Q: What is the target, and where does the binder sit?

A: It is a DUF6922 domain-containing protein from Mucilaginibacter, possibly just one domain of it. The site is a mostly helical surface where hydrophobic side chains lie among basic and polar ones. All structures and binding outcomes here are predictions from modelling, not measurements.

Q: The target sequence is MDKPILSKQAFWDVDMDSIDYEKNALFVMESVINSGSLEDFRSIKRFYGDKKIAKTIINTKELGPKEVNFCCHVFKLKLQDFIYPIKKHSPALSADYYGA

The starting binder is EEEEDEESDFVELLKGMKKSADKIKDPTAKAMAKNIINKLKEAETEEQVFDAAMDGLAAIEAKADSGDGPVKEELESILDNIVKVLSALLKEE

In silico complex, binder last:
Amino acid sequence: MDKPILSKQAFWDVDMDSIDYEKNALFVMESVINSGSLEDFRSIKRFYGDKKIAKTIINTKELGPKEVNFCCHVFKLKLQDFIYPIKKHSPALSADYYGA
Amino acid sequence: EEEEDEESDFVELLKGMKKSADKIKDPTAKAMAKNIINKLKEAETEEQVFDAAMDGLAAIEAKADSGDGPVKEELESILDNIVKVLSALLKEE
């Protein structure tokens, strides 16, 4: 099977049959991490593998501190591995949550 | 009684969380920790355990962000055990 089996729960506003799961891997991972079920998590781990998830998710601009912390524990990442400012914790440059 | 591998680890993680929660001094953090533990105990399916663990992880991070260092330290053992629950669930087929 050349695509993961995912629920509409994480993709409530998306045509899932039209997704290119290789081209949009980061979007898929972000959607599952933000709002997916246990089976959705298992599905992306099965489809992409832990190594690809770890290498891909560090490019996120769409995860908050809670989701980044989860990824660090589950995918064995460090906060410093994340390339972009973490949403809700980037007050100086991006004026996200905290705008400081 | 017959044990499932993950279920026996889960019971030990819950016992550790209960022990840690009893030592919490901050009343709000203690109440939150006990609520997380109760939701995990009441869960009857893996999806319910997963949802309770994800909610618990988020609640602890929010409390740690709003609290001072001692509150964060008091919740760290509970956080570690929640992460272990999540990791075990995610290793399943």

Each candidate mutates the best design so far and is compared with it. What happens with Glu46 to Gln and Ala62 to Thr, in binder helix 3?

A: The pair is predicted to be neutral, so the starting design stays. A salt bridge to target Arg42 becomes a hydrogen bond, and position 62 makes no lasting contact either way. The binder shifts and its Glu92 pairs with Arg42, perhaps compensating.

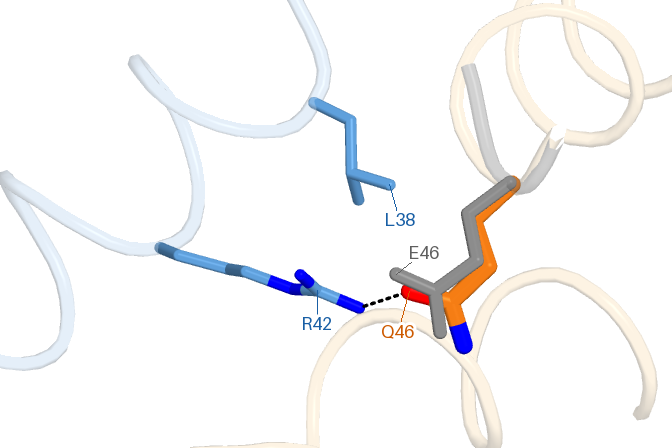
Glu46 to Gln near Leu38 and Arg42, with the old side chain gray, the new one orange and target residues blue. Here and below, any dashes link polar atoms that lie close in one sampled model; the discussion ignores those that don't recur across predictions.

Q: And Phe50 to Asn with Met54 to Leu, in the same helix?

A: This candidate is predicted to be strongly deleterious and is dropped. Phe50 lay against target Ser37, Leu38 and Phe41, and Met54 against Phe70; now no reliable complex emerges. Replacing an aromatic ring with a small amide on a hydrophobic patch is the likelier cause, though neither mutation is isolated.

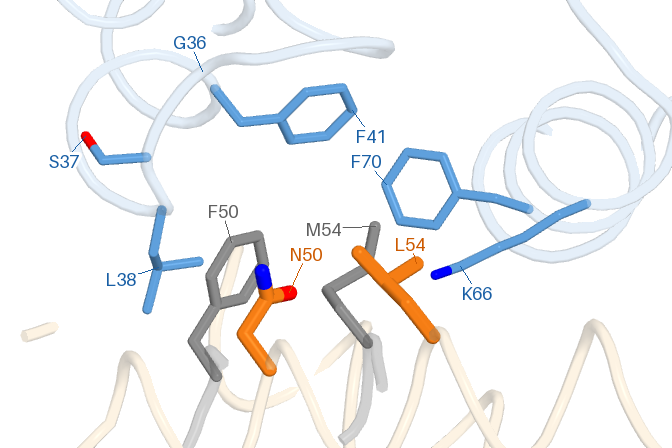
Phe50 to Asn and Met54 to Leu near target Leu38, Phe41 and Phe70.

Q: What about Glu47 to Met in helix 3 and Leu90 to Gln in helix 4?

A: These are also predicted to be strongly deleterious, and are discarded. Glu47 hydrogen-bonded to the backbone of target Leu38, while Leu90 nestled among Phe41, Lys45, Phe70 and Val74. The mutant cannot be placed confidently. Methionine cannot replace that bond and glutamine suits oily surroundings poorly, so either could be responsible.

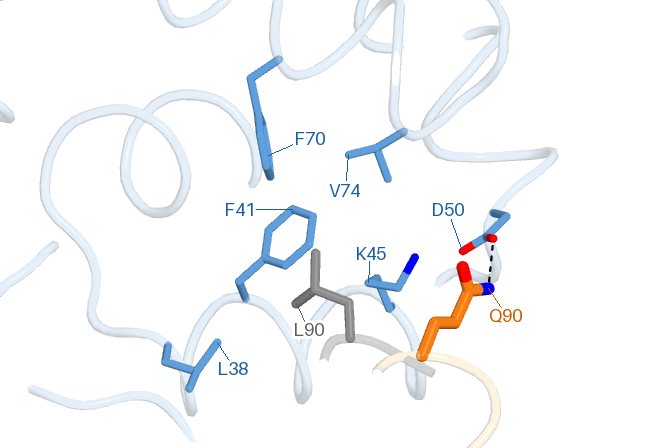
Leu90 to Gln near target Phe41, Lys45, Phe70 and Val74.

Q: How do Met32 to Leu in helix 2 and Leu57 to Ser in helix 3 fare?

A: They are predicted to be beneficial, and both carry forward. Leu32 gains contact with target Tyr98, while Ser57 gives up leucine's contact with Phe70. The binder repositions: its Phe50 reaches Phe70, Asp55 forms a salt bridge with Lys66, and Glu61 hydrogen-bonds to His73. The smaller serine may allow this fit, but the credit is shared.

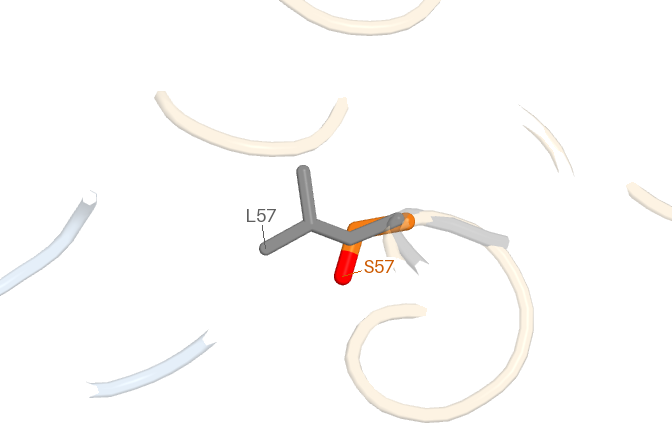
Leu57 to Ser, with the old binder laid onto the new pose.

Q: What of Asn35 to Lys in helix 2 and Glu92 to Ala in the tail?

A: The effect is predicted to be neutral, so neither is kept. Lys35 hydrogen-bonds to the backbone of target Tyr98, which asparagine only grazed, while Ala92 loses most of glutamate's contact with Arg42. These may cancel, or both may matter little.

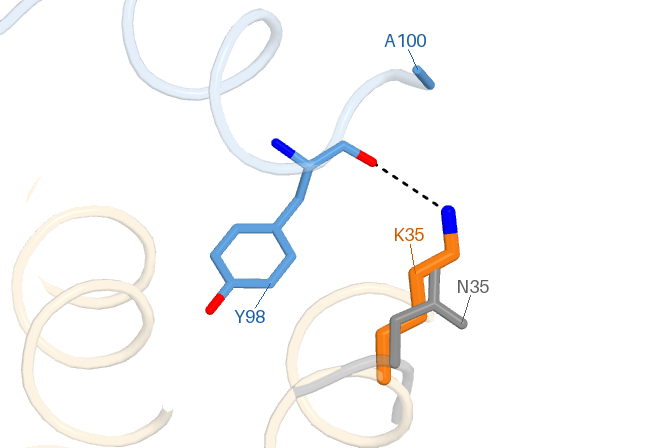
Asn35 to Lys near target Tyr98 and Ala100.

Q: And Met54 to Ile with Asp55 to Asn, in helix 3?

A: This too is predicted to be neutral, and the best design so far stands. Ile54 still covers target Phe70 and also meets Lys66, while Asn55 replaces the Lys66 salt bridge with a hydrogen bond. Both apparently preserve enough of the original chemistry.

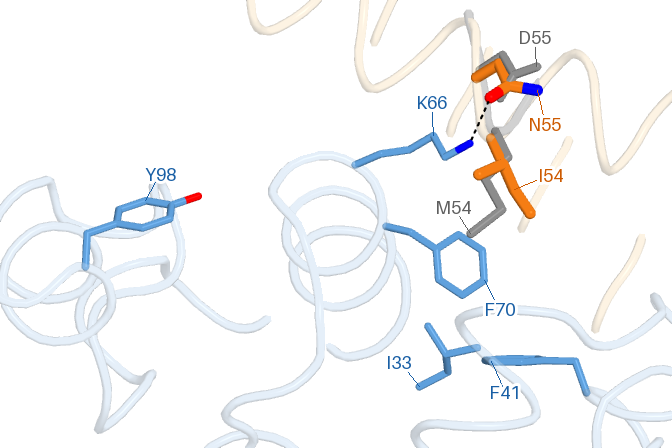
Met54 to Ile and Asp55 to Asn near target Lys66 and Phe70.

Q: What do Ala31 to Leu and Lys39 to Arg do in helix 2?

A: They are predicted to be neutral and are left behind. Leu31 just brushes target Tyr98, Arg39 loses lysine's faint contacts with Tyr97 and Tyr98, and binder Ala59 picks up Tyr97. These peripheral exchanges seem to count for little.

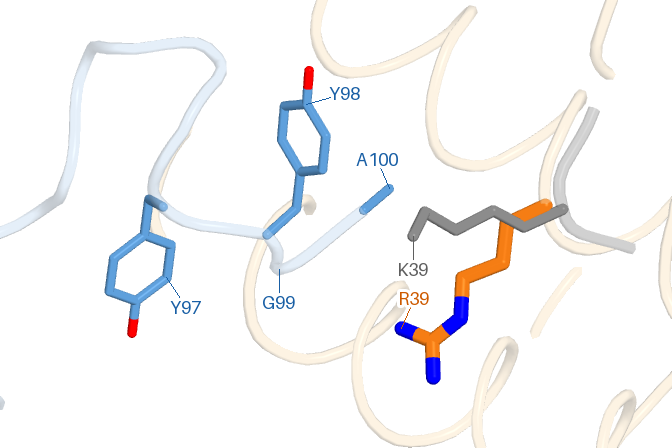
Lys39 to Arg near target Tyr97 and Tyr98.

Q: Suppose Met54 to Gly accompanies Glu92 to Ala?

A: That combination is predicted to be deleterious and is dropped. Gly54 scarcely reaches target Phe70, binder Leu90 loses that ring too, and Ala92 again only grazes Arg42. Since Ala92 appeared in a neutral candidate, suspicion falls on glycine, which removes hydrophobic bulk and tends to destabilize helices.

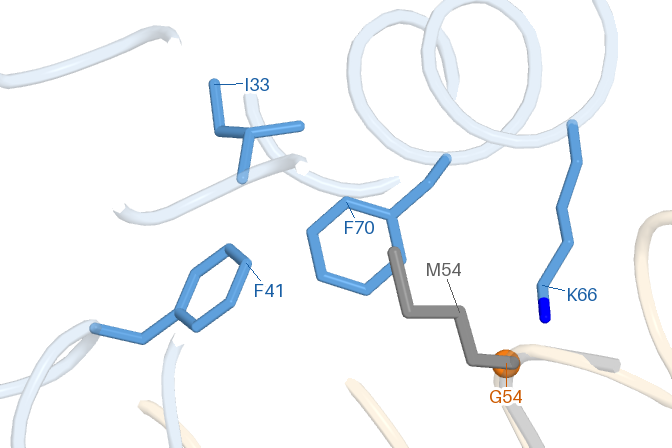
Met54 to Gly near target Phe41, Lys66 and Phe70.

Q: What about Val83 to Ile and Leu90 to Phe, in helix 4?

A: Together they are predicted to be deleterious, so neither stays. Ile83 keeps valine's contact with target His73, and Phe90 adds Leu38 to leucine's partners, but binder Phe50 loses Phe41. The larger ring may crowd the shared patch, although isoleucine could contribute.

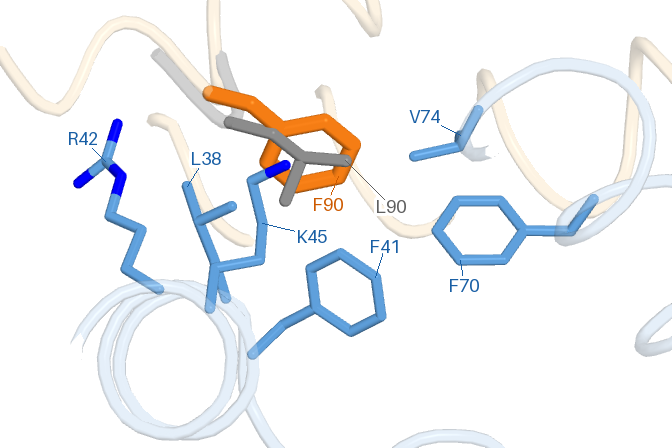
Leu90 to Phe near target Leu38, Phe41, Phe70 and Val74.

Q: And Ile36 to Val in helix 2 with Glu47 to Lys?

A: This pair is predicted to be deleterious and is set aside. The shorter Val36 loses target Tyr98. Lys47 forfeits the hydrogen bond to Leu38 and retains little contact with it or Ser37. Glutamate can accept a bond from a backbone NH, whereas lysine's amine cannot, which may explain the decline.

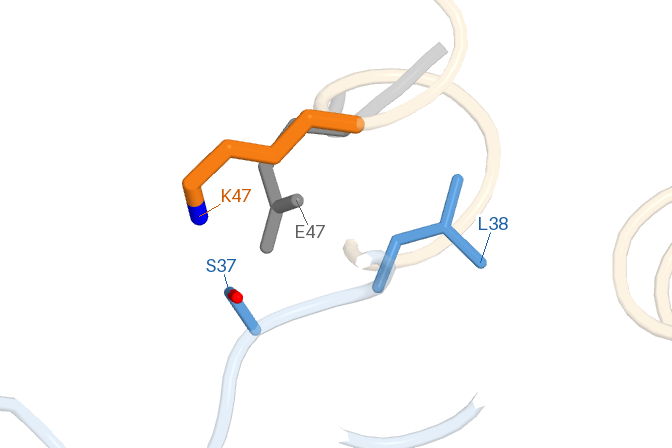
Glu47 to Lys near target Ser37 and Leu38.

Q: How about Thr28 to Lys in helix 2 and Glu61 to Gln in helix 3?

A: These are predicted to be beneficial, giving a new best design so far. Position 28 has no lasting target contact before or after. Gln61 keeps the hydrogen bond to target His73 and also rests against Asn69, to which binder Ser57 now hydrogen-bonds. An uncharged amide may suit this polar edge, though an indirect effect of Lys28 remains possible.

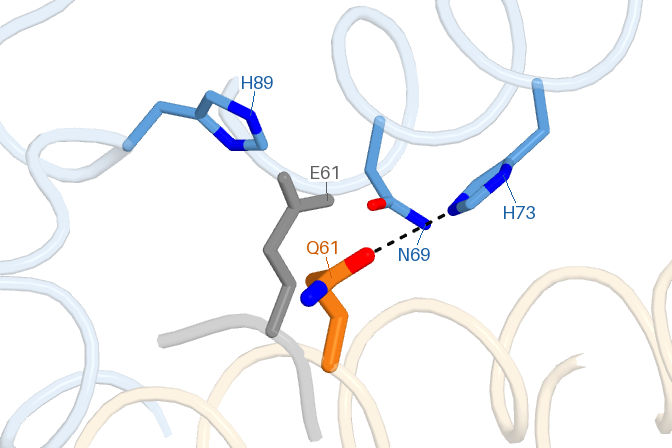
Glu61 to Gln near target Asn69 and His73.

Q: What follows from Glu47 to Arg and Phe50 to Trp?

A: The result is predicted to be strongly deleterious, and both are discarded. Arg47 leaves target Ser37 and Leu38 and only skims Gln9. Trp50 keeps the hydrophobic contacts and adds Ser37, but the binder moves: its Gln61 loses Asn69 and His73, and its Leu79 loses His73. Extra bulk, the missing backbone bond, or both may dislodge it.

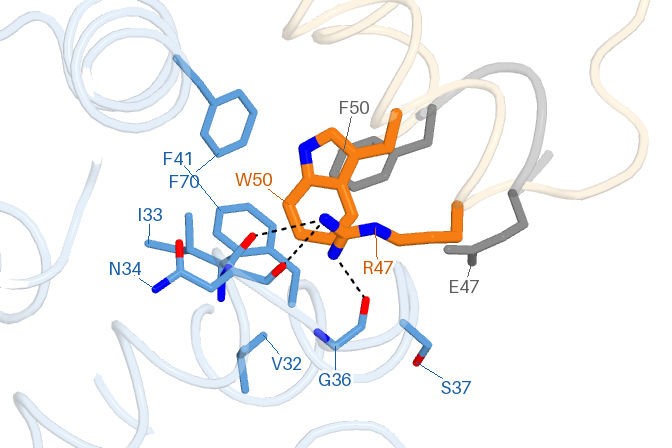
Phe50 to Trp and Glu47 to Arg near target Ser37, Phe41 and Phe70.

Q: And Ile36 to His with Glu93 to Asn, at the binder's C-terminus?

A: The candidate is predicted to be beneficial and becomes the best design so far. Position 36, by now off the target, stays that way. Asn93 hydrogen-bonds to target Arg46, where glutamate made no lasting contact, and the binder shifts. That bond plausibly helps, but His36 may influence the positioning.

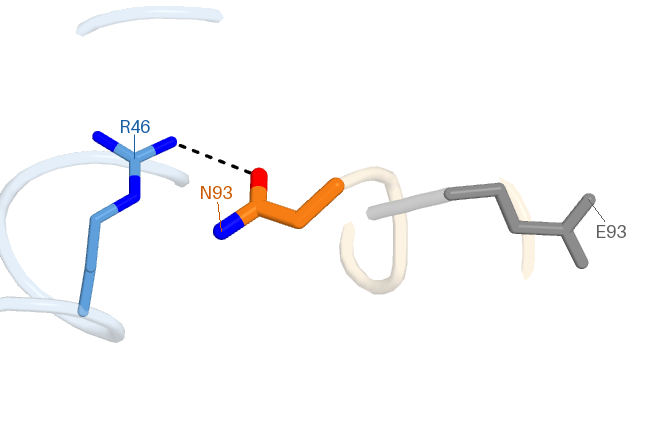
Glu93 to Asn near target Arg46.

Q: What about Asn35 to Lys with Lys63 to Met in helix 3?

A: They are predicted to be neutral and are not retained. Lys35 makes only a glancing new contact with target Asp96, and position 63 stays clear of the interface.

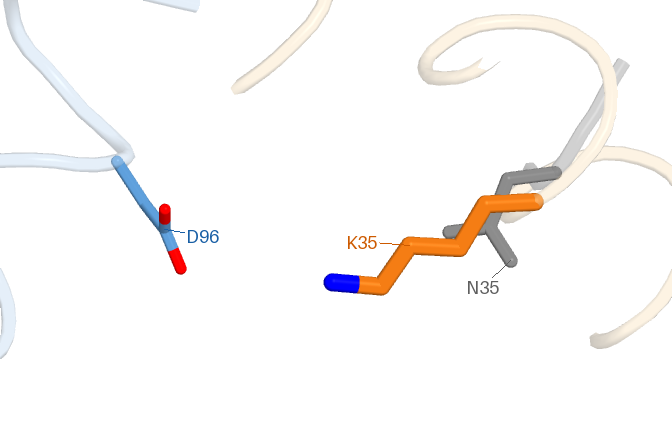
Asn35 to Lys near target Asp96.

Q: And Asn35 to Lys with Leu79 to Ile in helix 4?

A: Again the outcome is predicted to be neutral, and nothing carries forward. Ile79 meets target His73 as leucine did. Lys35 forms a salt bridge with Asp96, binder Leu32 and His36 also reach Asp96, and binder Ala58 meets Asn69. Why these additions bring no gain is unclear.

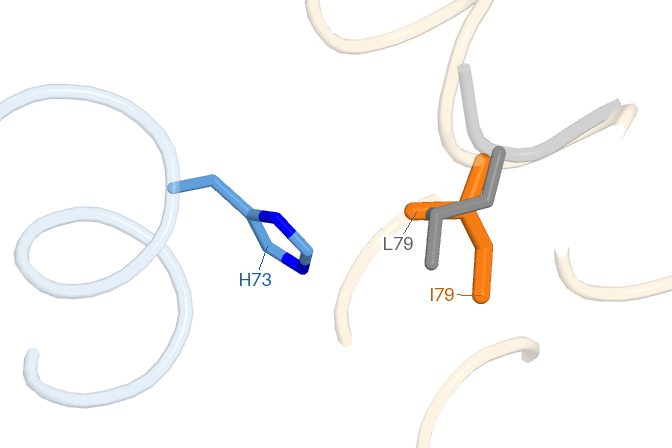
Leu79 to Ile near target His73.

Q: How do Ala58 to Arg in helix 3 and Leu89 to Arg in helix 4 fare?

A: They are predicted to be strongly deleterious and are dropped. Ala58 sat against target Lys66, while Leu89 covered Leu38 and hydrogen-bonded through its backbone to Arg42. No dependable arrangement remains. Both arginines bring bulk and positive charge toward basic residues, so crowding or repulsion could be responsible.

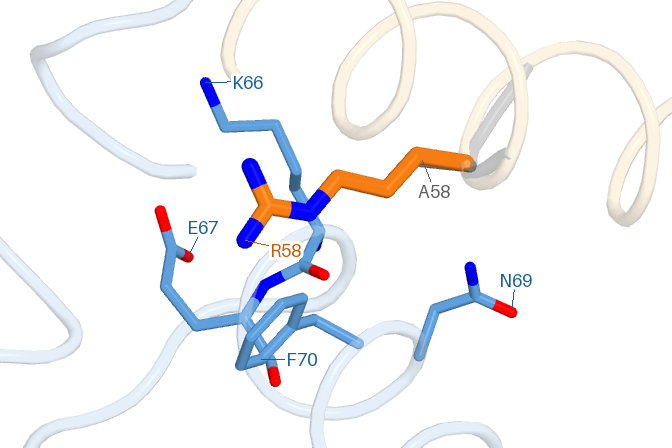
Ala58 to Arg, laid onto the earlier pose, near target Lys66, Glu67, Asn69 and Phe70.

Q: What about Glu47 to Thr and Asn93 to Glu?

A: This is predicted to be deleterious, so neither is adopted. The shorter Thr47 loses the backbone bond to target Leu38 and hardly reaches it, while Glu93 gives up the bond to Arg46. Either loss could matter.

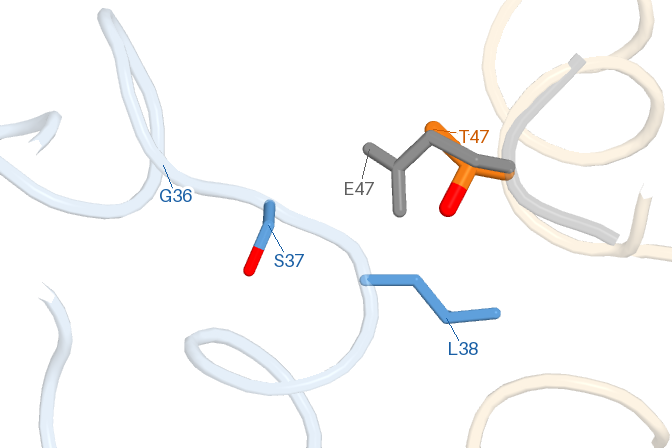
Glu47 to Thr near target Gly36, Ser37 and Leu38.

Q: Which design is best overall?

A: The one carrying Thr28 to Lys, Met32 to Leu, Ile36 to His, Leu57 to Ser, Glu61 to Gln and Glu93 to Asn. It is predicted to be far better than the start, with a confidently modelled interface. Its sequence is EEEEDEESDFVELLKGMKKSADKIKDPKAKALAKNHINKLKEAETEEQVFDAAMDGSAAIQAKADSGDGPVKEELESILDNIVKVLSALLKEN

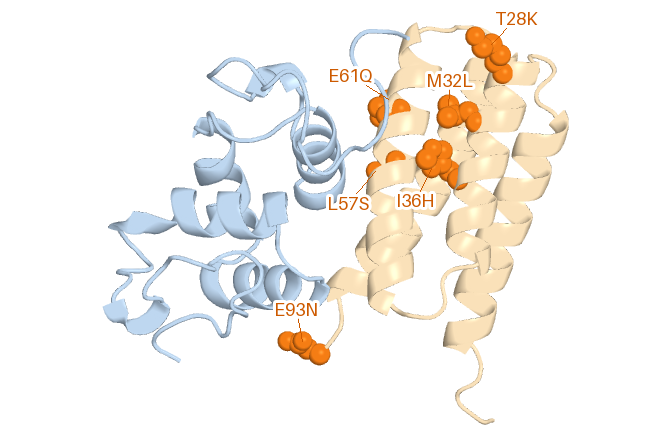
The final complex, with the target pale blue, the binder pale orange and side chains differing from the start as orange spheres.

Q: What does this target want from a binder?

A: The predictions favor a hydrophobic center, with binder Phe50, Met54, Leu86, Leu89 and Leu90 covering target Leu38, Phe41, Phe70 and Val74, and binder Leu79 and Val83 against His73. Isoleucine appears tolerated at 54 and 79.

Around that center, they favor binder Glu47 bonding to the target's Leu38 backbone; every candidate replacing it fares worse, though always with a second mutation. Uncharged polar Ser57 and Gln61 suit target Asn69 and His73. Acidic or amide groups at binder positions 46, 55, 92 and 93 complement target Arg42, Lys66 and Arg46, with asparagine apparently preferred at 93.

With the caution that all mutations come in pairs, the predictions argue against polar residues or larger rings at binder positions 50 and 90, glycine at 54, and arginine at 58 or 89.